# Reading a Nanobody Interface on a Stress-Response Barrel Protein

A proline sits just past the end of a helix, its rigid, nonpolar ring exposed to a designed nanobody. It belongs to our target, a stress-response A/B barrel domain-containing protein from Alphaproteobacteria.

Target sequence: MTVQHIVMLEFNDGVDEDTRMTSLRAVEGLKDKIDGIERIESGKDFSGRAGEFTHAVIVTMRDREVLSAYGPHPAHKEVQGLLGPVVKTLWVIDFEPS

Starting nanobody: EVQLVESGGGLVQPGGSLRLSCAASGFTTPILMMAWYRQAPGKGRELVAGINFFDITLKADSVKGRFTISRDNAKNTLYLQMNSLRPEDTAVYYCAAIDEDFELGGPLDHWGQGTLVTVSS

Predicted starting complex, target first:
């Protein structure tokens, strides 16, 4: 059963577009560094309905075991360090498609 | 014991320069990222500039072209060169660090005590 790891985020004020994109490209690069990630997609909200959130990231993982390995994975820790100063607010939902 | 110690703050006239330093010690896991934040009176704390282990830098739009962040890996020391200072740069400047124990979405865990920068004639 695949796992969908969904992240909604808001960047801190003053973070320019190049830095935002560098950060998102680093997240997307995790697909090549962590076994069991099937797809990573990110994008900017255009609905106007996301409240304070401006971007979303969708990570599709093979199973819950991949999700458990994802958090402590060295590559993921590296990306978290890069995102720490630039992400203001973030919410996460994990689910298995029904 | 984790410590971040800032120095280099002071009073400077508009157009002047200051160099801030932050010495990090006592971390038990690798430092992934260090950053400068500032807080003006009555305002929230905001990111000024950050730098990670691979020297990727972040800067607030308000300081681009005027401030340069750097680090000395051998000494675990973070620097902020502030040029062309303006009255609106007046704030307490804080050093922050992110180590491998950091969880994204939570507050940053490691802060210095702050160093005051006052830009006034």
């Amino acid at each position: 059963m695949t796992v969908q790891h969904i992240v909604m985020l808001e960047f801190n004020d003053g973070v320019d577009e190049d830095t935002r994109m560098t950060s998102l490209r680093a997240v997307e690069g995790l697909k090549d560094k962590i076994d069991g990630i099937e797809r990573i997609e990110s994008g900017k909200d255009f609905s106007g309905r996301a409240g304070e959130f401006t971007h979303a990231v969708i990570v599709t993982m093979r199973d819950r075991e991949v999700l458990s390995a994802y958090g402590p994975h060295p590559a993921h820790k590296e990306v978290q360090g890069l995102l720490g100063p630039v992400v203001k607010t973030l919410w996460v939902i994990d689910f298995e498609p029904s | 014991e984790v410590q971040l110690v800032e120095s280099g703050g002071g009073l400077v006239q508009p157009g002047g320069s200051l160099r801030l330093s932050c010495a990090a010690s006592g971390f038990t896991t690798p430092i992934l990222m260090m950053a400068w934040y500032r807080q003006a009176p009555g305002k929230g704390r905001e990111l000024v500039a950050g730098i990670n282990f691979f020297d990727i830098t972040l800067k607030a739009d308000s300081v681009k072209g005027r401030f340069t962040i750097s680090r000395d890996n051998a000494k675990n020391t973070l620097y902020l060169q502030m040029n062309s200072l303006r009255p609106e740069d007046t704030a307490v400047y804080y050093c922050a660090a992110i180590d491998e124990d950091f969880e994204l979405g939570g507050p940053l865990d490691h802060w210095g005590q702050g160093t005051l920068v006052t830009v006034s004639s």

That proline is the target's Pro85. Nearby lie the helix carrying Glu78, Gly81 and Leu82, another carrying Thr19, and a strand carrying Leu90. Numbering is sequential along each chain and follows no antibody scheme. Every structure and outcome here comes from computation, with nothing measured at the bench. Each mutant is built from and compared with the current lead, initially the starting nanobody.

## 1. Lys59→Arg

The binder's Lys59, in CDR2, only grazes target Gly14. What happens when arginine offers the same charge on a broader tip?

Prediction: The mutant ranks about level, and the current lead stays. Arg59 brushes target Asp16 and Thr19, so both side chains seem too peripheral to matter much.

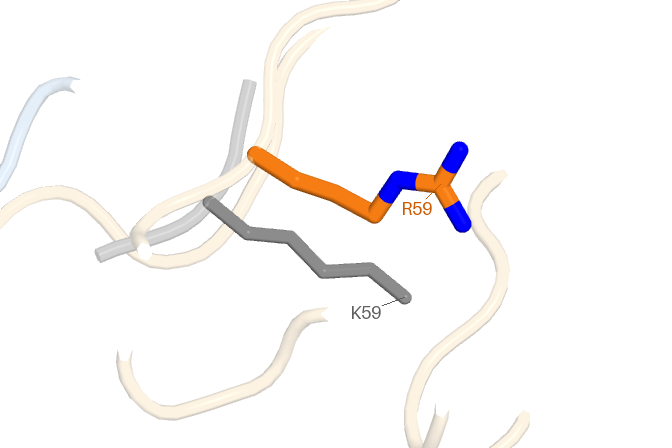
Lys59→Arg, with the old side chain gray and the new one orange; target residues, blue in close-ups, are too distant to appear here. These views use one predicted model apiece and draw its polar contacts as dashes; the discussion ignores those that don't recur across predictions.

## 2. Leu58→Glu

Next door in CDR2, Leu58 rests against the target's Thr19, Pro85 and Val86. How does glutamate fare there?

Prediction: It ranks far lower. The mutant cannot be placed reliably on the target, plausibly because a charge is costly to bury against this largely nonpolar patch.

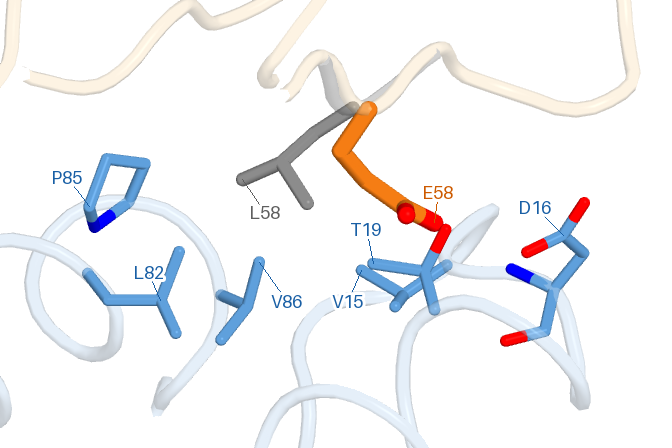
Leu58→Glu, laid onto the earlier design's pose, with target Thr19, Leu82, Pro85 and Val86.

## 3. Leu104→Phe

Leu104 in CDR3 nestles against target Gln80, Leu83 and Leu90. What does a larger, aromatic side chain do?

Prediction: The swap is computed to be strongly unfavorable. No trustworthy arrangement emerges; a flat, rigid ring may not fit where branched leucine does.

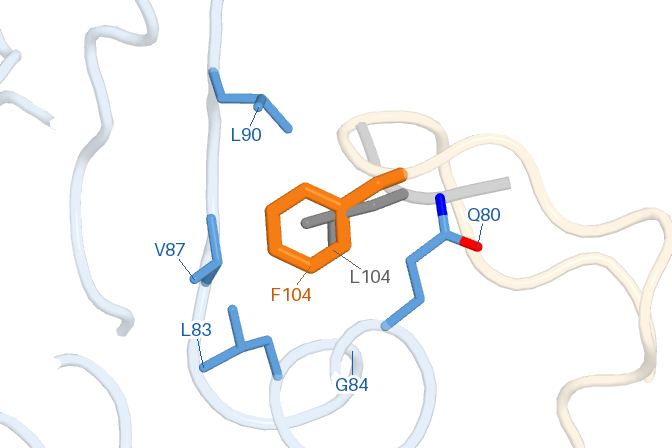
Leu104→Phe among target Gln80, Leu83, Val87 and Leu90.

## 4. Leu58→Asn

Return to the binder's Leu58, against target Thr19, Pro85 and Val86. What about asparagine, similar in size, polar but uncharged?

Prediction: This mutant ranks lower, and its placement is uncertain. Since a neutral replacement also suffers, the patch probably prefers a hydrophobic partner.

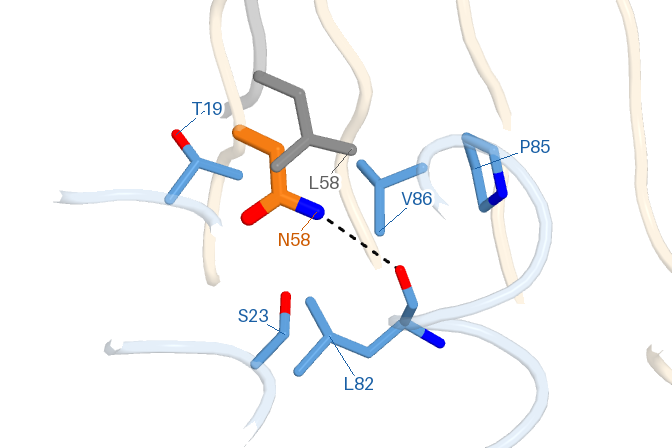
Leu58→Asn near target Thr19, Leu82, Pro85 and Val86.

## 5. Asn52→Thr

Asn52 in CDR2 scarcely reaches target Leu82. Does threonine, with its hydroxyl and methyl groups, change the ranking?

Prediction: It outperforms in silico and becomes the current lead. Thr52 hydrogen-bonds to target Glu78 and lies against both Glu78 and Leu82, apparently matching a surface that is part polar, part greasy. The binder's Phe54 also gains a backbone hydrogen bond to Glu78, while its Lys64 loses a salt bridge with target Asp16.

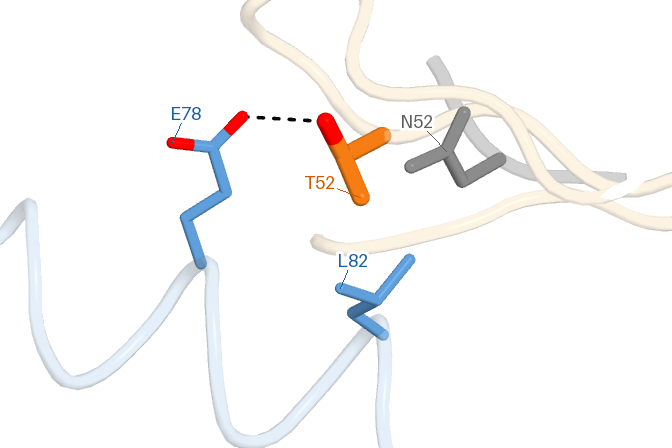
Asn52→Thr beside target Glu78 and Leu82.

## 6. Thr52→Trp and Gly105→Val

The binder's Thr52 now engages target Glu78 and Leu82, while Gly105 in CDR3 skims target Val87, Lys88 and Leu90. What if both grow?

Prediction: The pair ranks far lower, with no dependable model of the complex. Tryptophan removes the hydroxyl and valine may crowd the target's strand, but their effects cannot be separated.

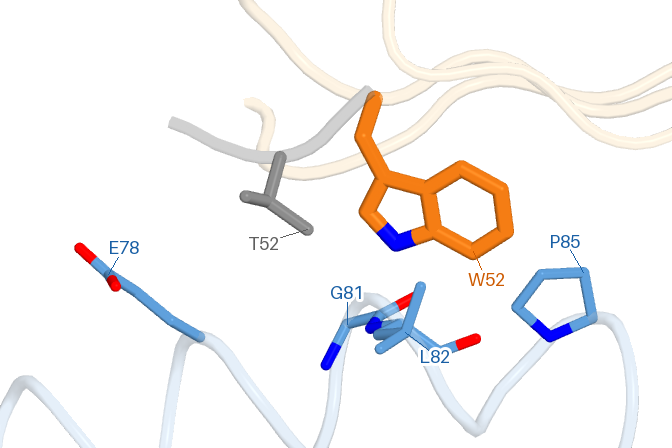
Thr52→Trp with target Glu78, Gly81, Leu82 and Pro85.

## 7. Met33→Trp

Met33 in CDR1 lies across target Gly81, Leu82 and Pro85. How does tryptophan's broad ring compare?

Prediction: It underperforms badly in silico, leaving the binding geometry unresolved. Flexible methionine can presumably follow the shallow surface over Gly81 in a way that a stiff double ring cannot.

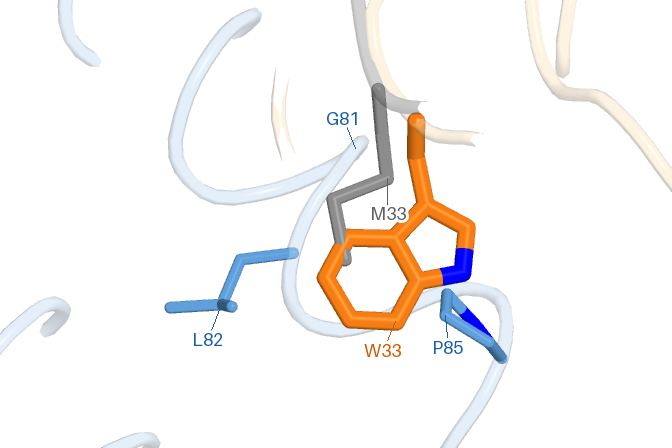
Met33→Trp with target Gly81, Leu82 and Pro85.

## 8. Leu108→His

Leu108 in CDR3 makes only glancing contact with target Gly84. Does histidine make a difference?

Prediction: The mutant ranks far lower and has no reliable placement. So faint a contact does not explain the drop; perhaps leucine helps hold CDR3 in shape.

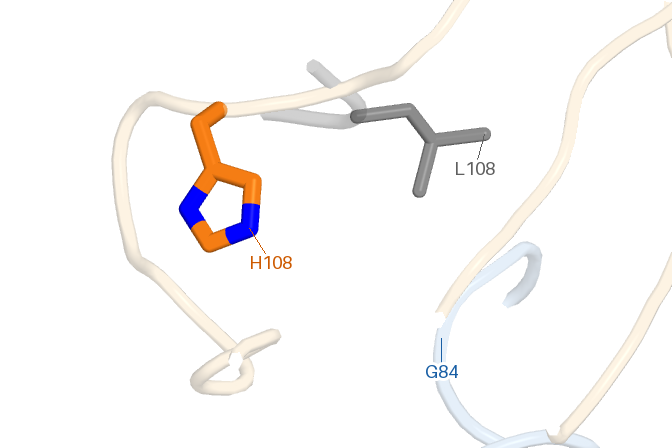
Leu108→His, laid onto the earlier design's pose, near target Gly84.

## 9. Ile98→Asn and Gly105→Tyr

In CDR3, Ile98 covers target Gly81, Gly84 and Pro85, and Gly105 lightly meets target Val87, Lys88 and Leu90. What comes of making the first polar and the second aromatic?

Prediction: Together they are computed to be highly unfavorable, and the complex is ill defined. Lost hydrophobic cover, added bulk or both could be responsible.

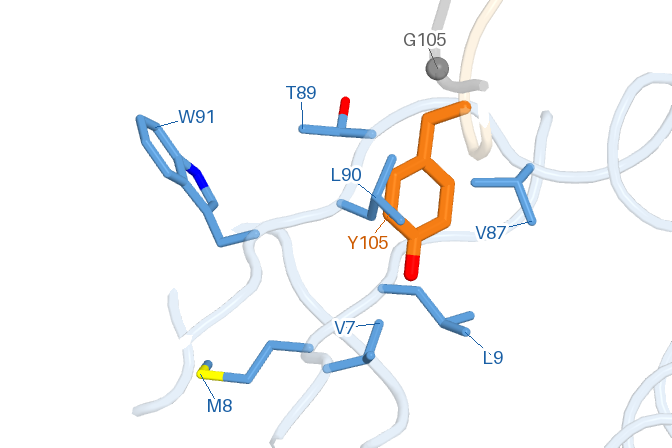
Gly105→Tyr, laid onto the earlier design's pose, with target Val87, Thr89, Leu90 and Trp91.

## 10. Phe53→Tyr and Gly105→Met

Phe53 in CDR2 just reaches target Glu78, and the binder's Gly105 still skirts the strand around target Leu90. How do an added hydroxyl and a long, flexible side chain fare?

Prediction: The mutant ranks far below the current lead, without a credible docking. Every mutant replacing Gly105 so far has dropped, which is suggestive, but each carries a second swap.

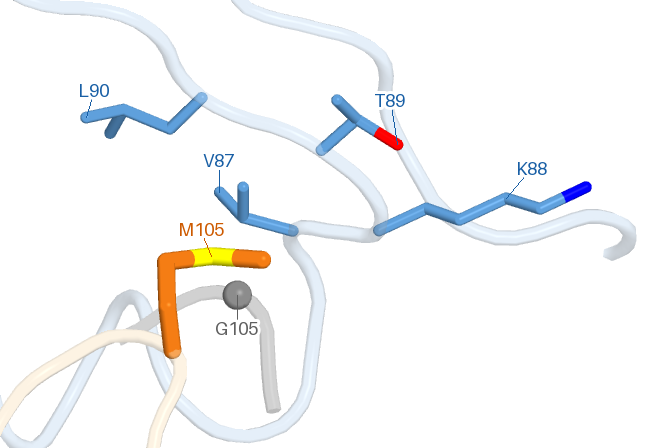
Gly105→Met beside target Val87, Lys88, Thr89 and Leu90.

## 11. Gly105→Gln

Now the binder's Gly105 changes alone, at the fringe of target Val87, Lys88 and Leu90. What does glutamine bring?

Prediction: It ranks lower. Gln105 leans on target Leu90 and hydrogen-bonds to its backbone, and some polar contacts appear elsewhere. However, binder Leu104 leaves target Val87, and binder Ile56 leaves target Glu78. Making room for a side chain here may shift the binder at a cost greater than the new bonds repay.

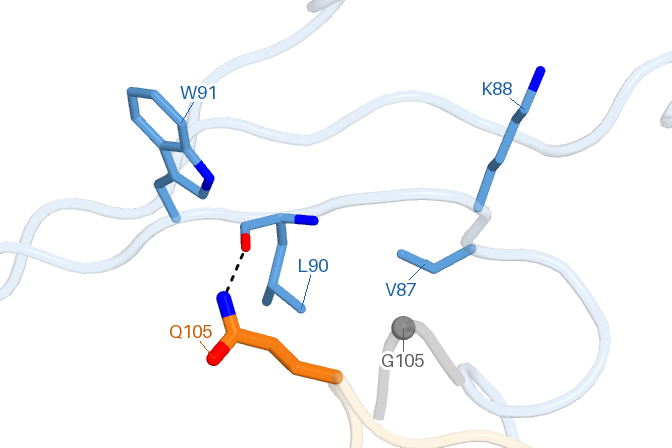
Gly105→Gln with target Val87, Lys88, Leu90 and Trp91.

## 12. Phe54→Gly

Phe54 in CDR2 presses against target Glu78 and makes a backbone hydrogen bond to it. What follows from removing the side chain altogether?

Prediction: The mutant ranks far higher and takes over as the current lead. Gly54 keeps the hydrogen bond and adds no contact, so contacts alone do not explain the gain. Glycine may let the loop turn with less strain.

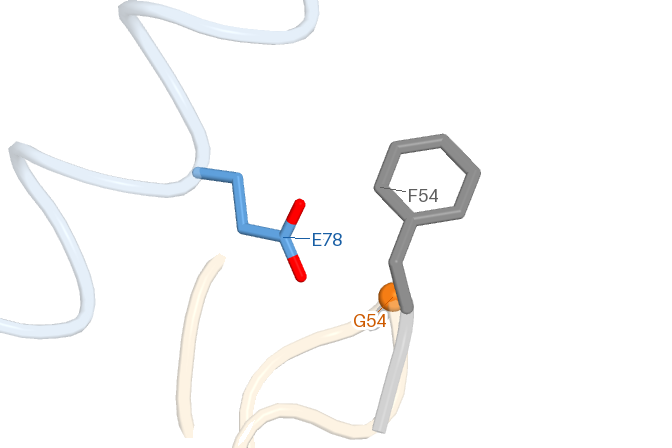
Phe54→Gly next to target Glu78.

## 13. Thr52→Ser

The binder's Thr52 hydrogen-bonds to target Glu78 and touches Leu82. Serine keeps the hydroxyl and drops the methyl; how does it rank?

Prediction: Far lower. Ser52 retains only a faint contact with Glu78, and binder Glu100 trades its salt bridge with target Lys77 for a backbone hydrogen bond. Threonine's methyl probably both fills space and orients the hydroxyl, a combination that asparagine also lacks.

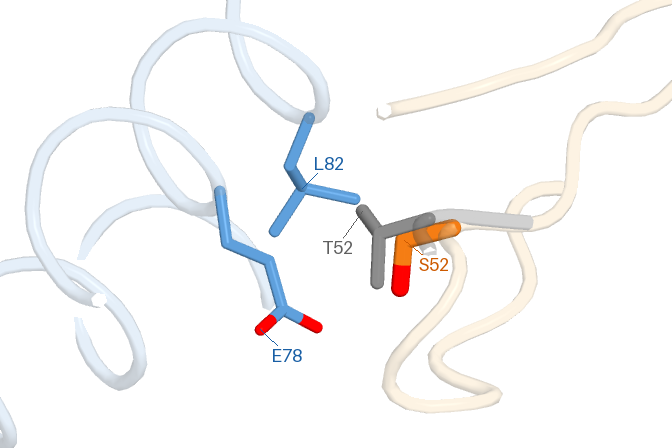
Thr52→Ser beside target Glu78 and Leu82.

## 14. Met33→Arg and Glu100→Arg

The binder's Met33 spans target Gly81, Leu82 and Pro85, while Glu100 in CDR3 forms that salt bridge with Lys77. What do two arginines do?

Prediction: They underperform severely in silico, yielding no convincing complex. One puts charge on a nonpolar surface and the other may repel Lys77; either could account for the loss.

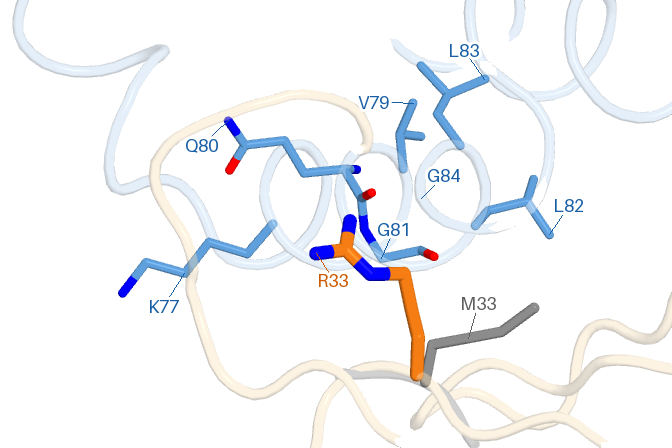
Met33→Arg, laid onto the earlier design's pose, with target Lys77, Gly81, Leu82 and Gly84.

## 15. Leu58→Ser

In the current lead, Leu58 sits against target Thr19, Thr22 and Leu82. How does small serine suit these surroundings?

Prediction: The swap is computed to be very unfavorable. Ser58 manages only a light touch on Thr19. As with glutamate and asparagine, the likely cost is the loss of leucine's hydrophobic bulk.

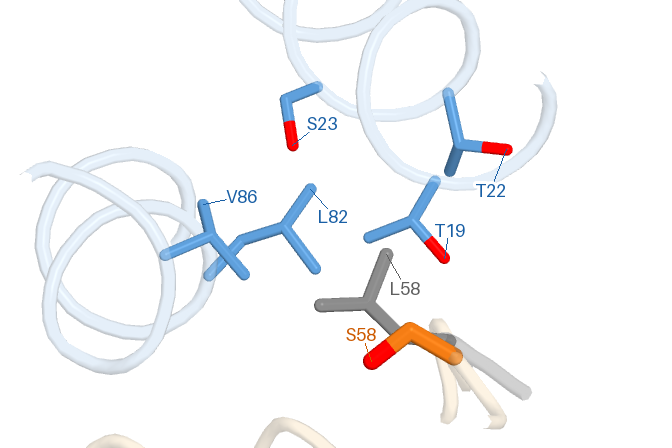
Leu58→Ser among target Thr19, Thr22, Leu82 and Val86.

## 16. Phe53→Ile and Asp55→Lys

In CDR2, Phe53 now rests on target Glu78, which Asp55 only brushes. What happens with a smaller hydrophobic residue and a reversed charge?

Prediction: The mutant ranks higher and becomes the current lead. Ile53 keeps the Glu78 contact, and Lys55 stays marginal. Binder Leu108 settles onto target Gly84, while binder Leu32 leaves target Gly81. A positive charge near Glu78 may help, but no salt bridge appears, and neither swap can be credited alone.

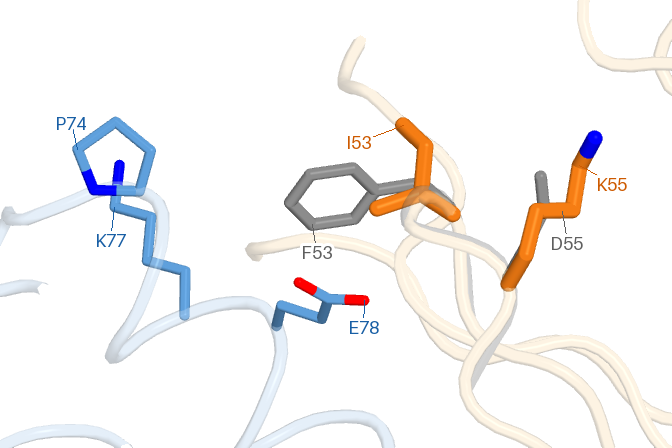
Phe53→Ile and Asp55→Lys with target Pro74, Lys77 and Glu78.

## What this target wants

The best design overall carries Asn52→Thr, Phe53→Ile, Phe54→Gly and Asp55→Lys, all in CDR2. It ranks far higher than the start, and its interface is predicted with confidence.

Final nanobody: EVQLVESGGGLVQPGGSLRLSCAASGFTTPILMMAWYRQAPGKGRELVAGITIGKITLKADSVKGRFTISRDNAKNTLYLQMNSLRPEDTAVYYCAAIDEDFELGGPLDHWGQGTLVTVSS

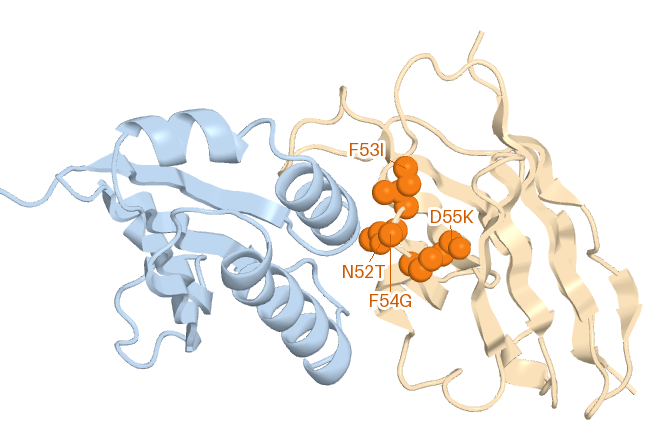
The final complex, target pale blue and binder pale orange, with side chains that differ from the start as orange spheres.

The predictions favor nonaromatic hydrophobic side chains across the heart of the site. The binder's Met33 and Ile98 cover target Gly81 and Pro85, its Leu58 bridges target Thr19, Thr22 and Leu82, and its Leu104 meets target Leu83, Val87 and Leu90. Leucine is also preferred to histidine at binder position 108.

Around target Glu78, they favor threonine at binder position 52, for a hydrogen bond combined with close packing, and glycine at 54. Ile53 and Lys55 are supported only as a pair. Binder Glu100 complements target Lys77, although, like Ile98, it is never changed alone.

The predictions argue against polar residues at binder position 58, bulky rings at 33 or 104, trimming Thr52 to serine and, on less direct evidence, adding a side chain at Gly105.